Student: The target is TPD1 protein homolog 1-like, from flowering plants: MAATLYVLGLLLLIAFSQDVARAEGRALLQNGACTYEDITISNGVTGKHPSGIPIYSVVILNECDFPCNISNIRLRCGWFTSATLINPNGFRRLQYDDCLVNNGRPLLPGIAVSFHYTAQFLNPLSVSSADISC

The starting binder is a nanobody: QVQLVESGGGSVQAGGSLRLSCAASGVISGLNSMGWFRQAPGKQREFVAAILLIVDKPYYADSVKGRFTITRDNAKNTMYLQMDSLKPEDTAVYYCNASKTPNIRGLDGYWGQGTQVTVSS

Predicted complex (target, then binder):
Amino acid sequence: MAATLYVLGLLLLIAFSQDVARAEGRALLQNGACTYEDITISNGVTGKHPSGIPIYSVVILNECDFPCNISNIRLRCGWFTSATLINPNGFRRLQYDDCLVNNGRPLLPGIAVSFHYTAQFLNPLSVSSADISC
Amino acid sequence: QVQLVESGGGSVQAGGSLRLSCAASGVISGLNSMGWFRQAPGKQREFVAAILLIVDKPYYADSVKGRFTITRDNAKNTMYLQMDSLKPEDTAVYYCNASKTPNIRGLDGYWGQGTQVTVSS
């Protein structure tokens, strides 16, 4: 009985410590830092090619509230394919599951890169790495 | 050249609502973003809301999220800002912005002359 109460009390203290540390980290980010989680990606169907193949629109935006430039943005993109050309200075696949945004150039706060692709299915995109300069 | 004309500003009591309009005319085919900014006396102009037109997706400043709604009527080339649950701190001149680059900061682009919104306590 007593040992069970000490273990529950210890687990609650550990959980509280983790919550406080997470809250402090979040507050520090809000006060002066951005992460690559401040890069947001919109990726969805917005039209149809005359051939009947869906057109997807992508917007990759630096939503950071602090004046941090985010450069060398890499995405997990699988076997990204498009039946139509995409300007390689805006977006290109380097290798399997490794796509480069904006040719590595910085996105300033509030600036986006946008493009369309045509494919039978949505190609999932997520940020894998980026360089943050504040 | 793009012209932007704001309308719908005025005075309202706290908790009230206003709807701003921004009509765009001229060479508008190359616009990629439209948005609203505001400037209170003695303060810097700040972002309120924007639409990135390629994805038709709205973005909001944290201070207005849940209270303001930005929409667009493509047929009329008009953008709207529905402002609900207004607070005295929303008092400002509201400016419409449009840009040929996809952005939500309005660092480049076209600006309207502004419309006054006053919220009394």
């Amino acid at each position: 009985m007593a040992a069970t109460l000490y273990v529950l009390g210890l687990l609650l203290l550990i959980a509280f410590s983790q919550d406080v540390a997470r809250a402090e980290g979040r507050a520090l980010l809000q006060n002066g830092a951005c992460t690559y989680e401040d890069i947001t990606i919109s990726n969805g169907v917005t039209g149809k090619h005359p051939s009947g193949i869906p057109i997807y629109s992508v917007v990759i935006l630096n939503e950071c509230d602090f004046p941090c430039n985010i450069s060398n943005i890499r995405l997990r993109c699988g076997w990204f394919t498009s039946a139509t050309l995409i300007n390689p200075n805006g977006f290109r696949r380097l290798q399997y599951d490794d796509c480069l945004v904006n040719n590595g150039r910085p996105l300033l706060p509030g600036i986006a890169v946008s493009f369309h692709y045509t494919a039978q299915f949505l190609n999932p995109l997520s940020v894998s790495s980026a360089d943050i300069s504040c | 050249q793009v012209q932007l004309v704001e309308s719908g500003g005025g005075s309202v009591q706290a908790g009230g609502s206003l709807r701003l309009s921004c009509a765009a005319s001229g060479v508008i085919s190359g616009l990629n973003s439209m948005g609203w900014f505001r400037q209170a006396p003695g303060k810097q102009r700040e972002f309120v809301a924007a639409i990135l037109l390629i994805v038709d997706k709205p973005y909001y400043a944290d201070s207005v999220k849940g209270r303001f709604t930005i929409t667009r009527d493509n047929a009329k080339n008009t953008m709207y800002l529905q402002m609900d649950s207004l607070k005295p701190e929303d008092t400002a001149v509201y400016y419409c912005n449009a840009s040929k680059t996809p952005n939500i900061r309005g660092l480049d682009g076209y600006w309207g002359q502004g419309t006054q919104v006053t919220v009394s306590s």

How does it sit?

Tutor: All structures and outcomes here are computed predictions, untested by experiment. Numbering runs sequentially along each chain, without an antibody scheme.

In CDR2, binder L52, I54 and V55 cover target strand residues S57, V59, S114 and H116. Binder K57 hydrogen-bonds to target S42, and binder Y59 rests on target L61 and E63. In CDR3, P102 and I104 form backbone-to-backbone hydrogen bonds with target A112 and G110. Each trial mutates the best design so far, the parent.

Student: Is P102F an upgrade over the parent for binding?

Tutor: No, it's a predicted downgrade. Proline nestles against target A112, whereas the phenylalanine variant has no reliable placement. Proline's ring restricts the backbone and may hold it ready for hydrogen bonding.

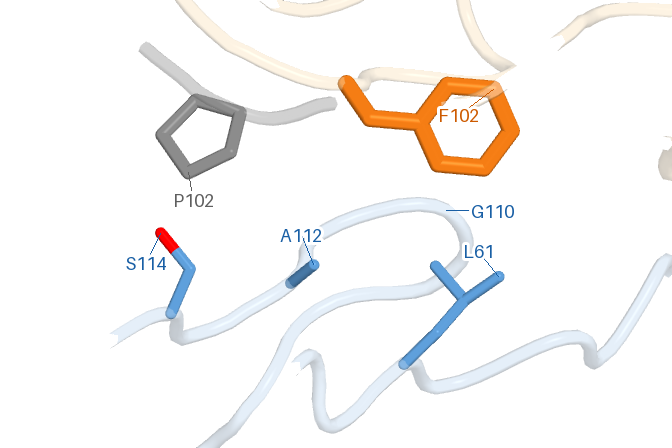
P102F near target L61, G110, A112 and S114, with the old side chain gray, the new orange and target residues blue. Each close-up shows one of several predicted models, with close polar atoms joined by dashes; the discussion ignores those that don't recur across predictions.

Student: Would you expect P102I with R105I to help engagement?

Tutor: No, they should hinder it severely. The parent's residues touch target A112 and G110, but the variant's position is uncertain. Two side chains branching near the backbone might distort the loop.

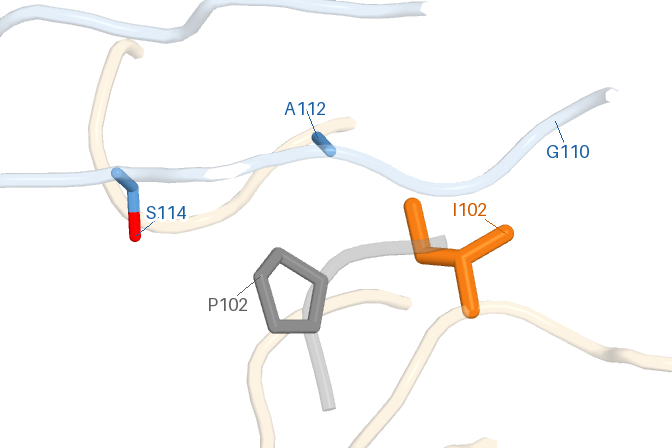
P102I overlaid on the parent's pose, with target G110, A112 and S114.

Student: What is the expected affinity change for P102W?

Tutor: A large predicted decrease. No convincing complex emerges. Tryptophan lacks proline's constraint and may be too bulky beside target A112.

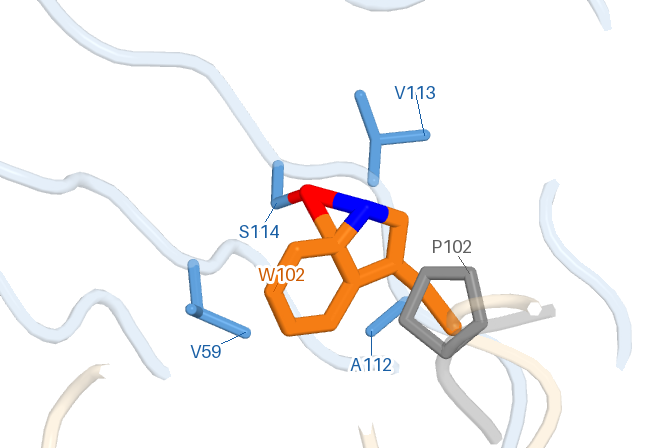
P102W with target V59, A112, V113 and S114.

Student: How do N103L and R105F affect recognition?

Tutor: Predicted recognition suffers badly. The original polar residues lie against target I111 and G110; their replacements cannot be placed reliably. Extra hydrophobicity near target I111 apparently isn't enough.

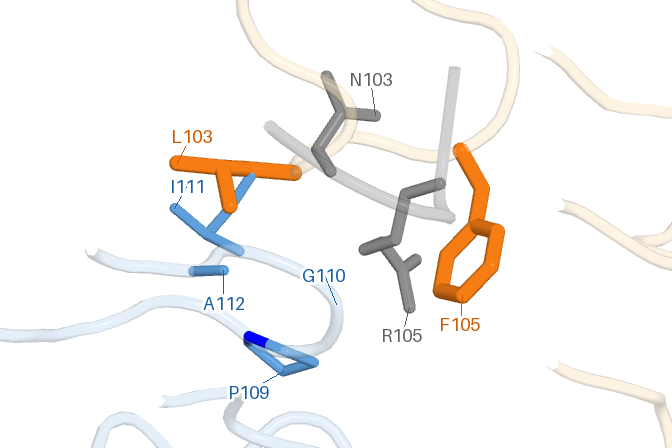
N103L and R105F overlaid on the parent's pose, with target P109, G110, I111 and A112.

Student: Is L52R with P102F favourable for binding?

Tutor: No, it's predicted to be strongly unfavourable. Packing on target V59 and A112 gives way to an uncertain arrangement. P102F alone costs less, so a charge beside hydrophobic target V59 may add harm.

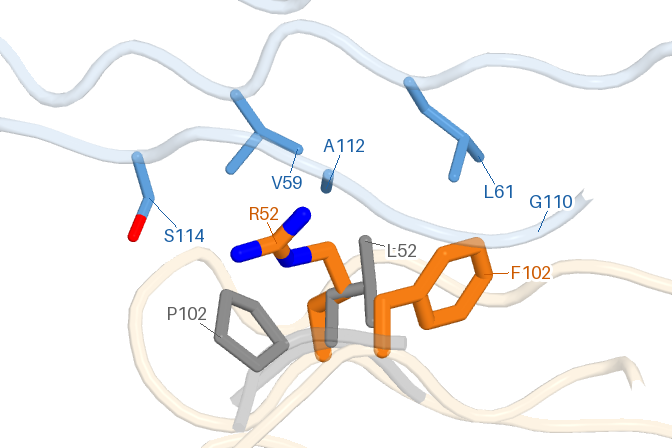
L52R and P102F overlaid on the parent's pose, with target V59, L61, G110, A112 and S114.

Student: Is I54Q with R105M an upgrade?

Tutor: No, a predicted downgrade. Binder I54 covers target S114 and H116, and binder R105 meets target G110. The new contacts are unresolved, and neither mutation can be singled out.

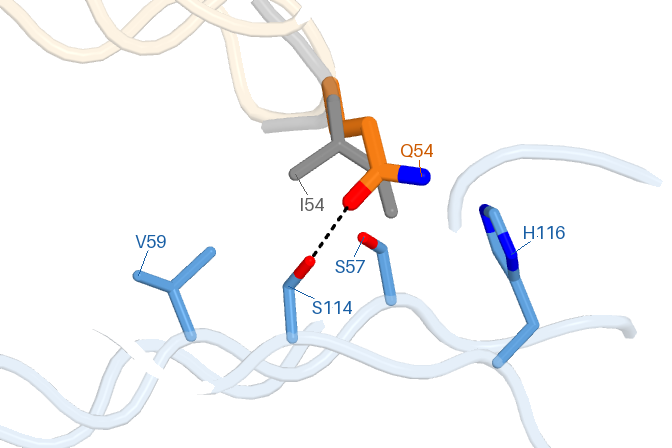
I54Q with target S57, V59, S114 and H116.

Student: Should P102W with R105L help engagement?

Tutor: No, it should hinder it greatly. Nothing dependable replaces the contacts with target A112 and G110. P102W is already very damaging alone, leaving leucine's effect unclear.

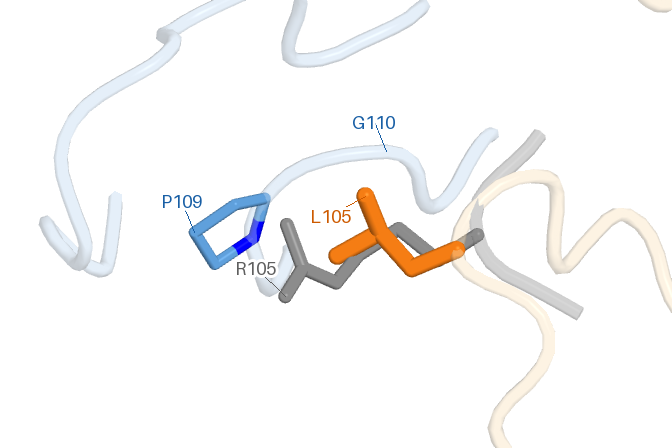
R105L overlaid on the parent's pose, with target P109 and G110.

Student: What affinity change is expected from V55W with I104S?

Tutor: A steep predicted decrease. Valine sits on target S57 and V59, and isoleucine on target L61; the variant finds no clear seat. Tryptophan may crowd the strand, while serine offers little hydrophobic cover.

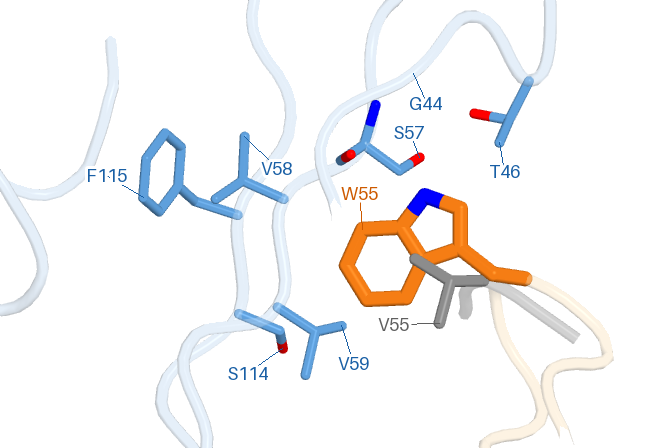
V55W overlaid on the parent's pose, with target G44, T46, S57, V58, V59, S114 and F115.

Student: What does N103Y do to recognition?

Tutor: Modelled recognition suffers. Asparagine lies against target I111, but the tyrosine variant's placement is doubtful. A large ring may fit poorly there.

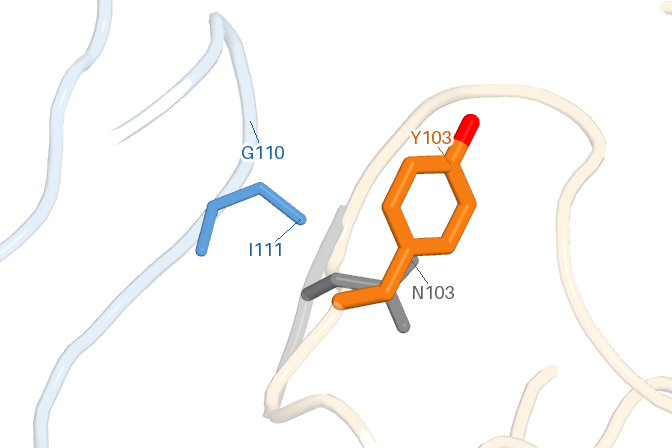
N103Y with target G110 and I111.

Student: Could you say whether L52E with V55I is favourable?

Tutor: It's predicted to be very unfavourable. Both original residues touch target V59, and the variant has no trustworthy arrangement. Burying glutamate's charge there could be costly, though this pair doesn't isolate it.

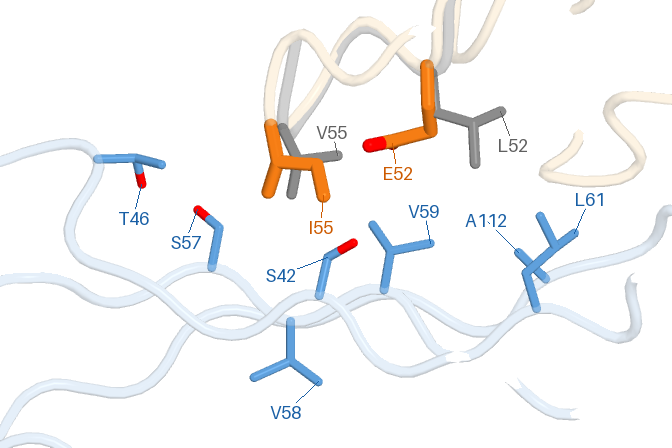
L52E and V55I overlaid on the parent's pose, with target S42, T46, S57, V58, V59, L61 and A112.

Student: Is S33T with L52Q an upgrade?

Tutor: Yes, a predicted upgrade, and it becomes the parent. Glutamine, being uncharged, may be easier to accommodate, and it keeps leucine's contact with target V59. Binder position 33, in CDR1, makes no lasting target contact before or after.

Elsewhere, binder P102 gains packing against target S114, and binder N103 hydrogen-bonds to target A112's backbone. Binder I54, V55 and K57 lose contacts with target S114, S57 and S42, respectively. The grip seems to shift toward CDR3, and either mutation could be responsible.

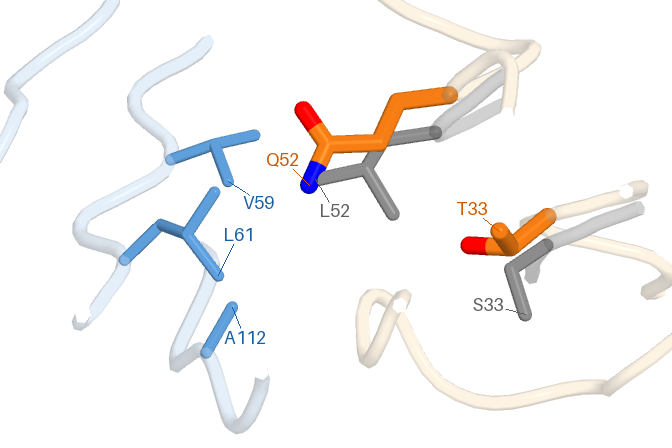
S33T and L52Q with target V59, L61 and A112.

Student: Would you expect Q52I to help engagement?

Tutor: Yes, it should help, and it carries forward. Both residues touch target V59, but a nonpolar side chain probably suits that valine better. Binder I54 gains contacts with target S57 and S114, and binder V55 regains target S57.

That apparently outweighs the losses: binder N103's hydrogen bond to target A112, and binder R105's hydrogen bond to target C64's backbone and salt bridge with target D65.

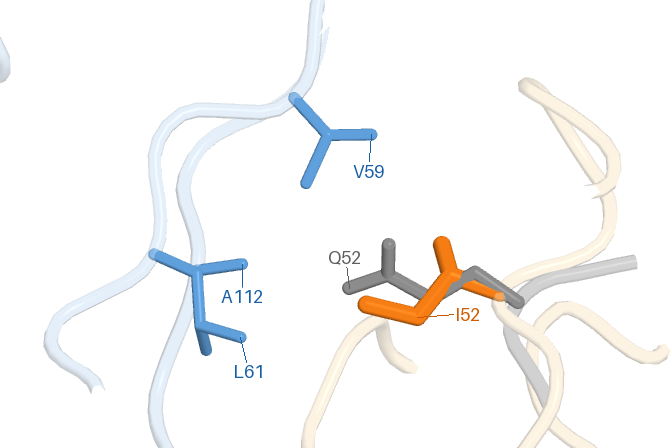
Q52I with target V59, L61 and A112.

Student: What is the expected affinity change for N103D with L107F?

Tutor: A large computed decrease. Both parent residues lean on target I111, and the variant cannot be positioned with confidence. A charge beside that hydrophobic residue, or a bulkier ring, could explain it.

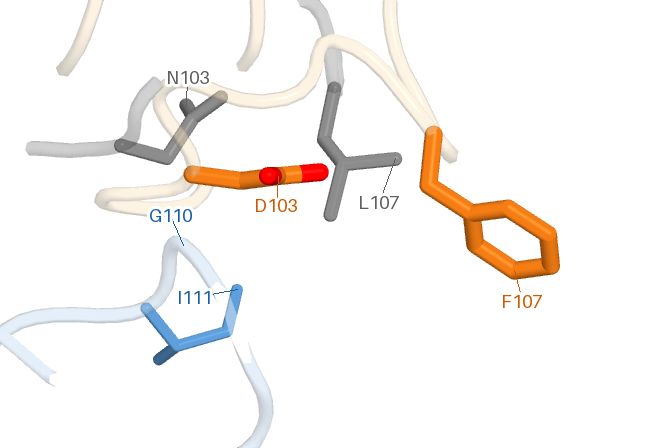
N103D and L107F with target G110 and I111.

Student: How does Y59F affect recognition?

Tutor: Predicted recognition suffers greatly. Phenylalanine rests on target L61 and E63 just as tyrosine does. The missing hydroxyl seems important, but the contacts don't show why.

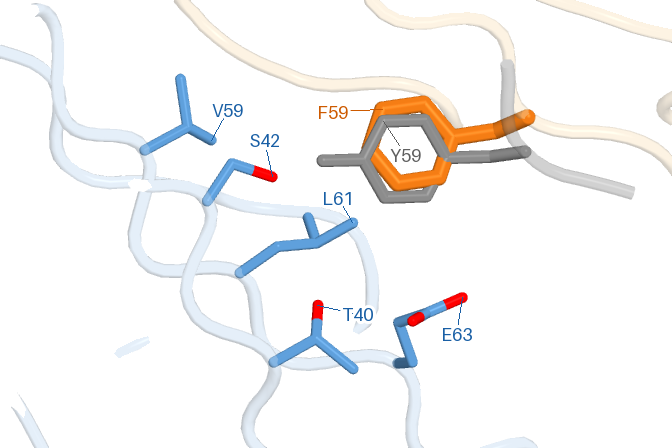
Y59F with target T40, S42, V59, L61 and E63.

Student: Is V55I with I104L a favourable change?

Tutor: Yes, it's predicted to be favourable, and both join the parent. Binder V55 touches target S42, S57, V58 and V59, whereas isoleucine keeps only S57 and V59. Binder L104 retains the packing on target L61 and the backbone bond to target G110, but no longer packs against that glycine. Binder R105 also loses a hydrogen bond to target P109's backbone.

These losses don't explain the gain; a better hydrophobic fit at either position might.

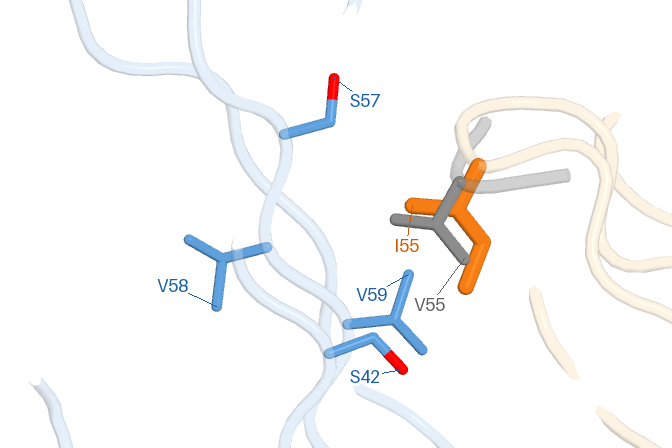
V55I with target S42, S57, V58 and V59.

Student: Is Y59M with P102I an upgrade?

Tutor: No, a major predicted downgrade. Tyrosine's contacts with target L61 and E63, and proline's with target A112, give way to an unresolved complex. Losing either the aromatic ring or the backbone constraint could matter.

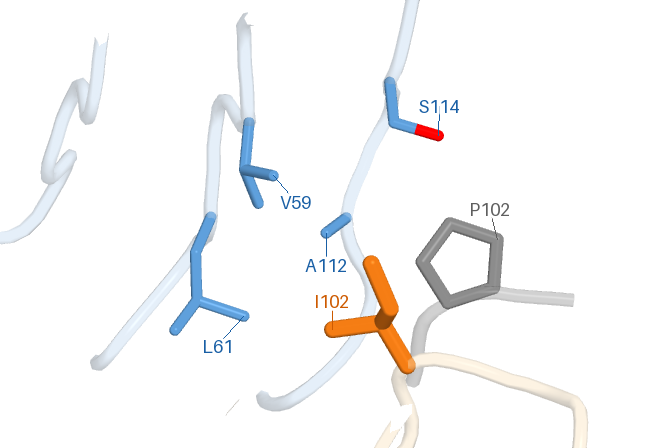
P102I with target V59, L61, A112 and S114.

Student: Would I54D with N103Y help engagement?

Tutor: No, they should hinder it severely. In the parent, isoleucine covers target V59 and H116, and asparagine meets target I111. The variant's contacts are uncertain. N103Y alone hurts the starting design, and aspartate may add the cost of burying a charge.

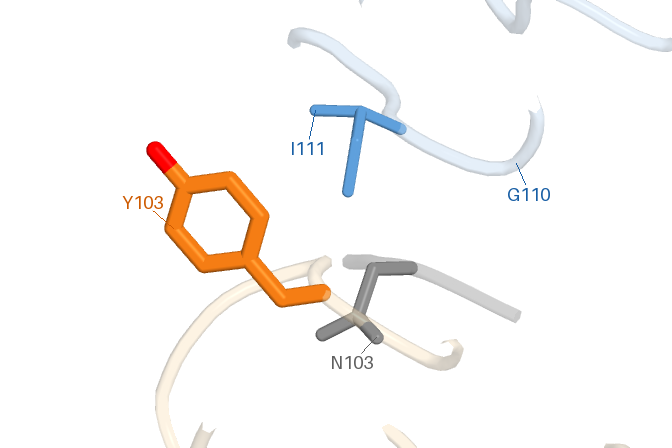
N103Y overlaid on the parent's pose, with target G110 and I111.

Student: Which design is best overall?

Tutor: The one carrying S33T, L52I, V55I and I104L. Its predicted binding is far better than the starting design's, with moderate confidence in the interface.

Its sequence is: QVQLVESGGGSVQAGGSLRLSCAASGVISGLNTMGWFRQAPGKQREFVAAIILIIDKPYYADSVKGRFTITRDNAKNTMYLQMDSLKPEDTAVYYCNASKTPNLRGLDGYWGQGTQVTVSS

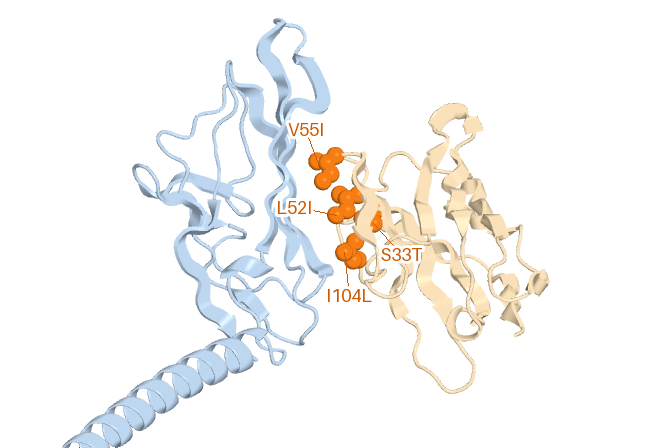
The final complex, with the target pale blue, the binder pale orange and side chains differing from the start as orange spheres.

Student: What does this target want from a binder?

Tutor: The predictions favour medium-sized aliphatic side chains over its strands: isoleucines at binder 52, 54 and 55 around target V59, and leucine at binder 104 against target L61. Of the retained mutations, only isoleucine at 52 shows its benefit alone, relative to glutamine.

They also favour keeping binder Y59, hydroxyl included, over target L61 and E63, along with the backbone bonds from binder P102 and L104 to target A112 and G110. Binder N103 and R105 stay polar beside target I111, and binder K57 hydrogen-bonds to target S42. Binder framework residue D62 lies near target D65, a possible repulsion that no trial addresses.

The predictions argue against aromatic residues at binder 102, tyrosine at 103 and phenylalanine at 59. Charges at binder 52, 54 or 103, hydrophobic replacements at 105, and tryptophan at 55 with serine at 104 also look worth avoiding, though that evidence comes only from paired mutations.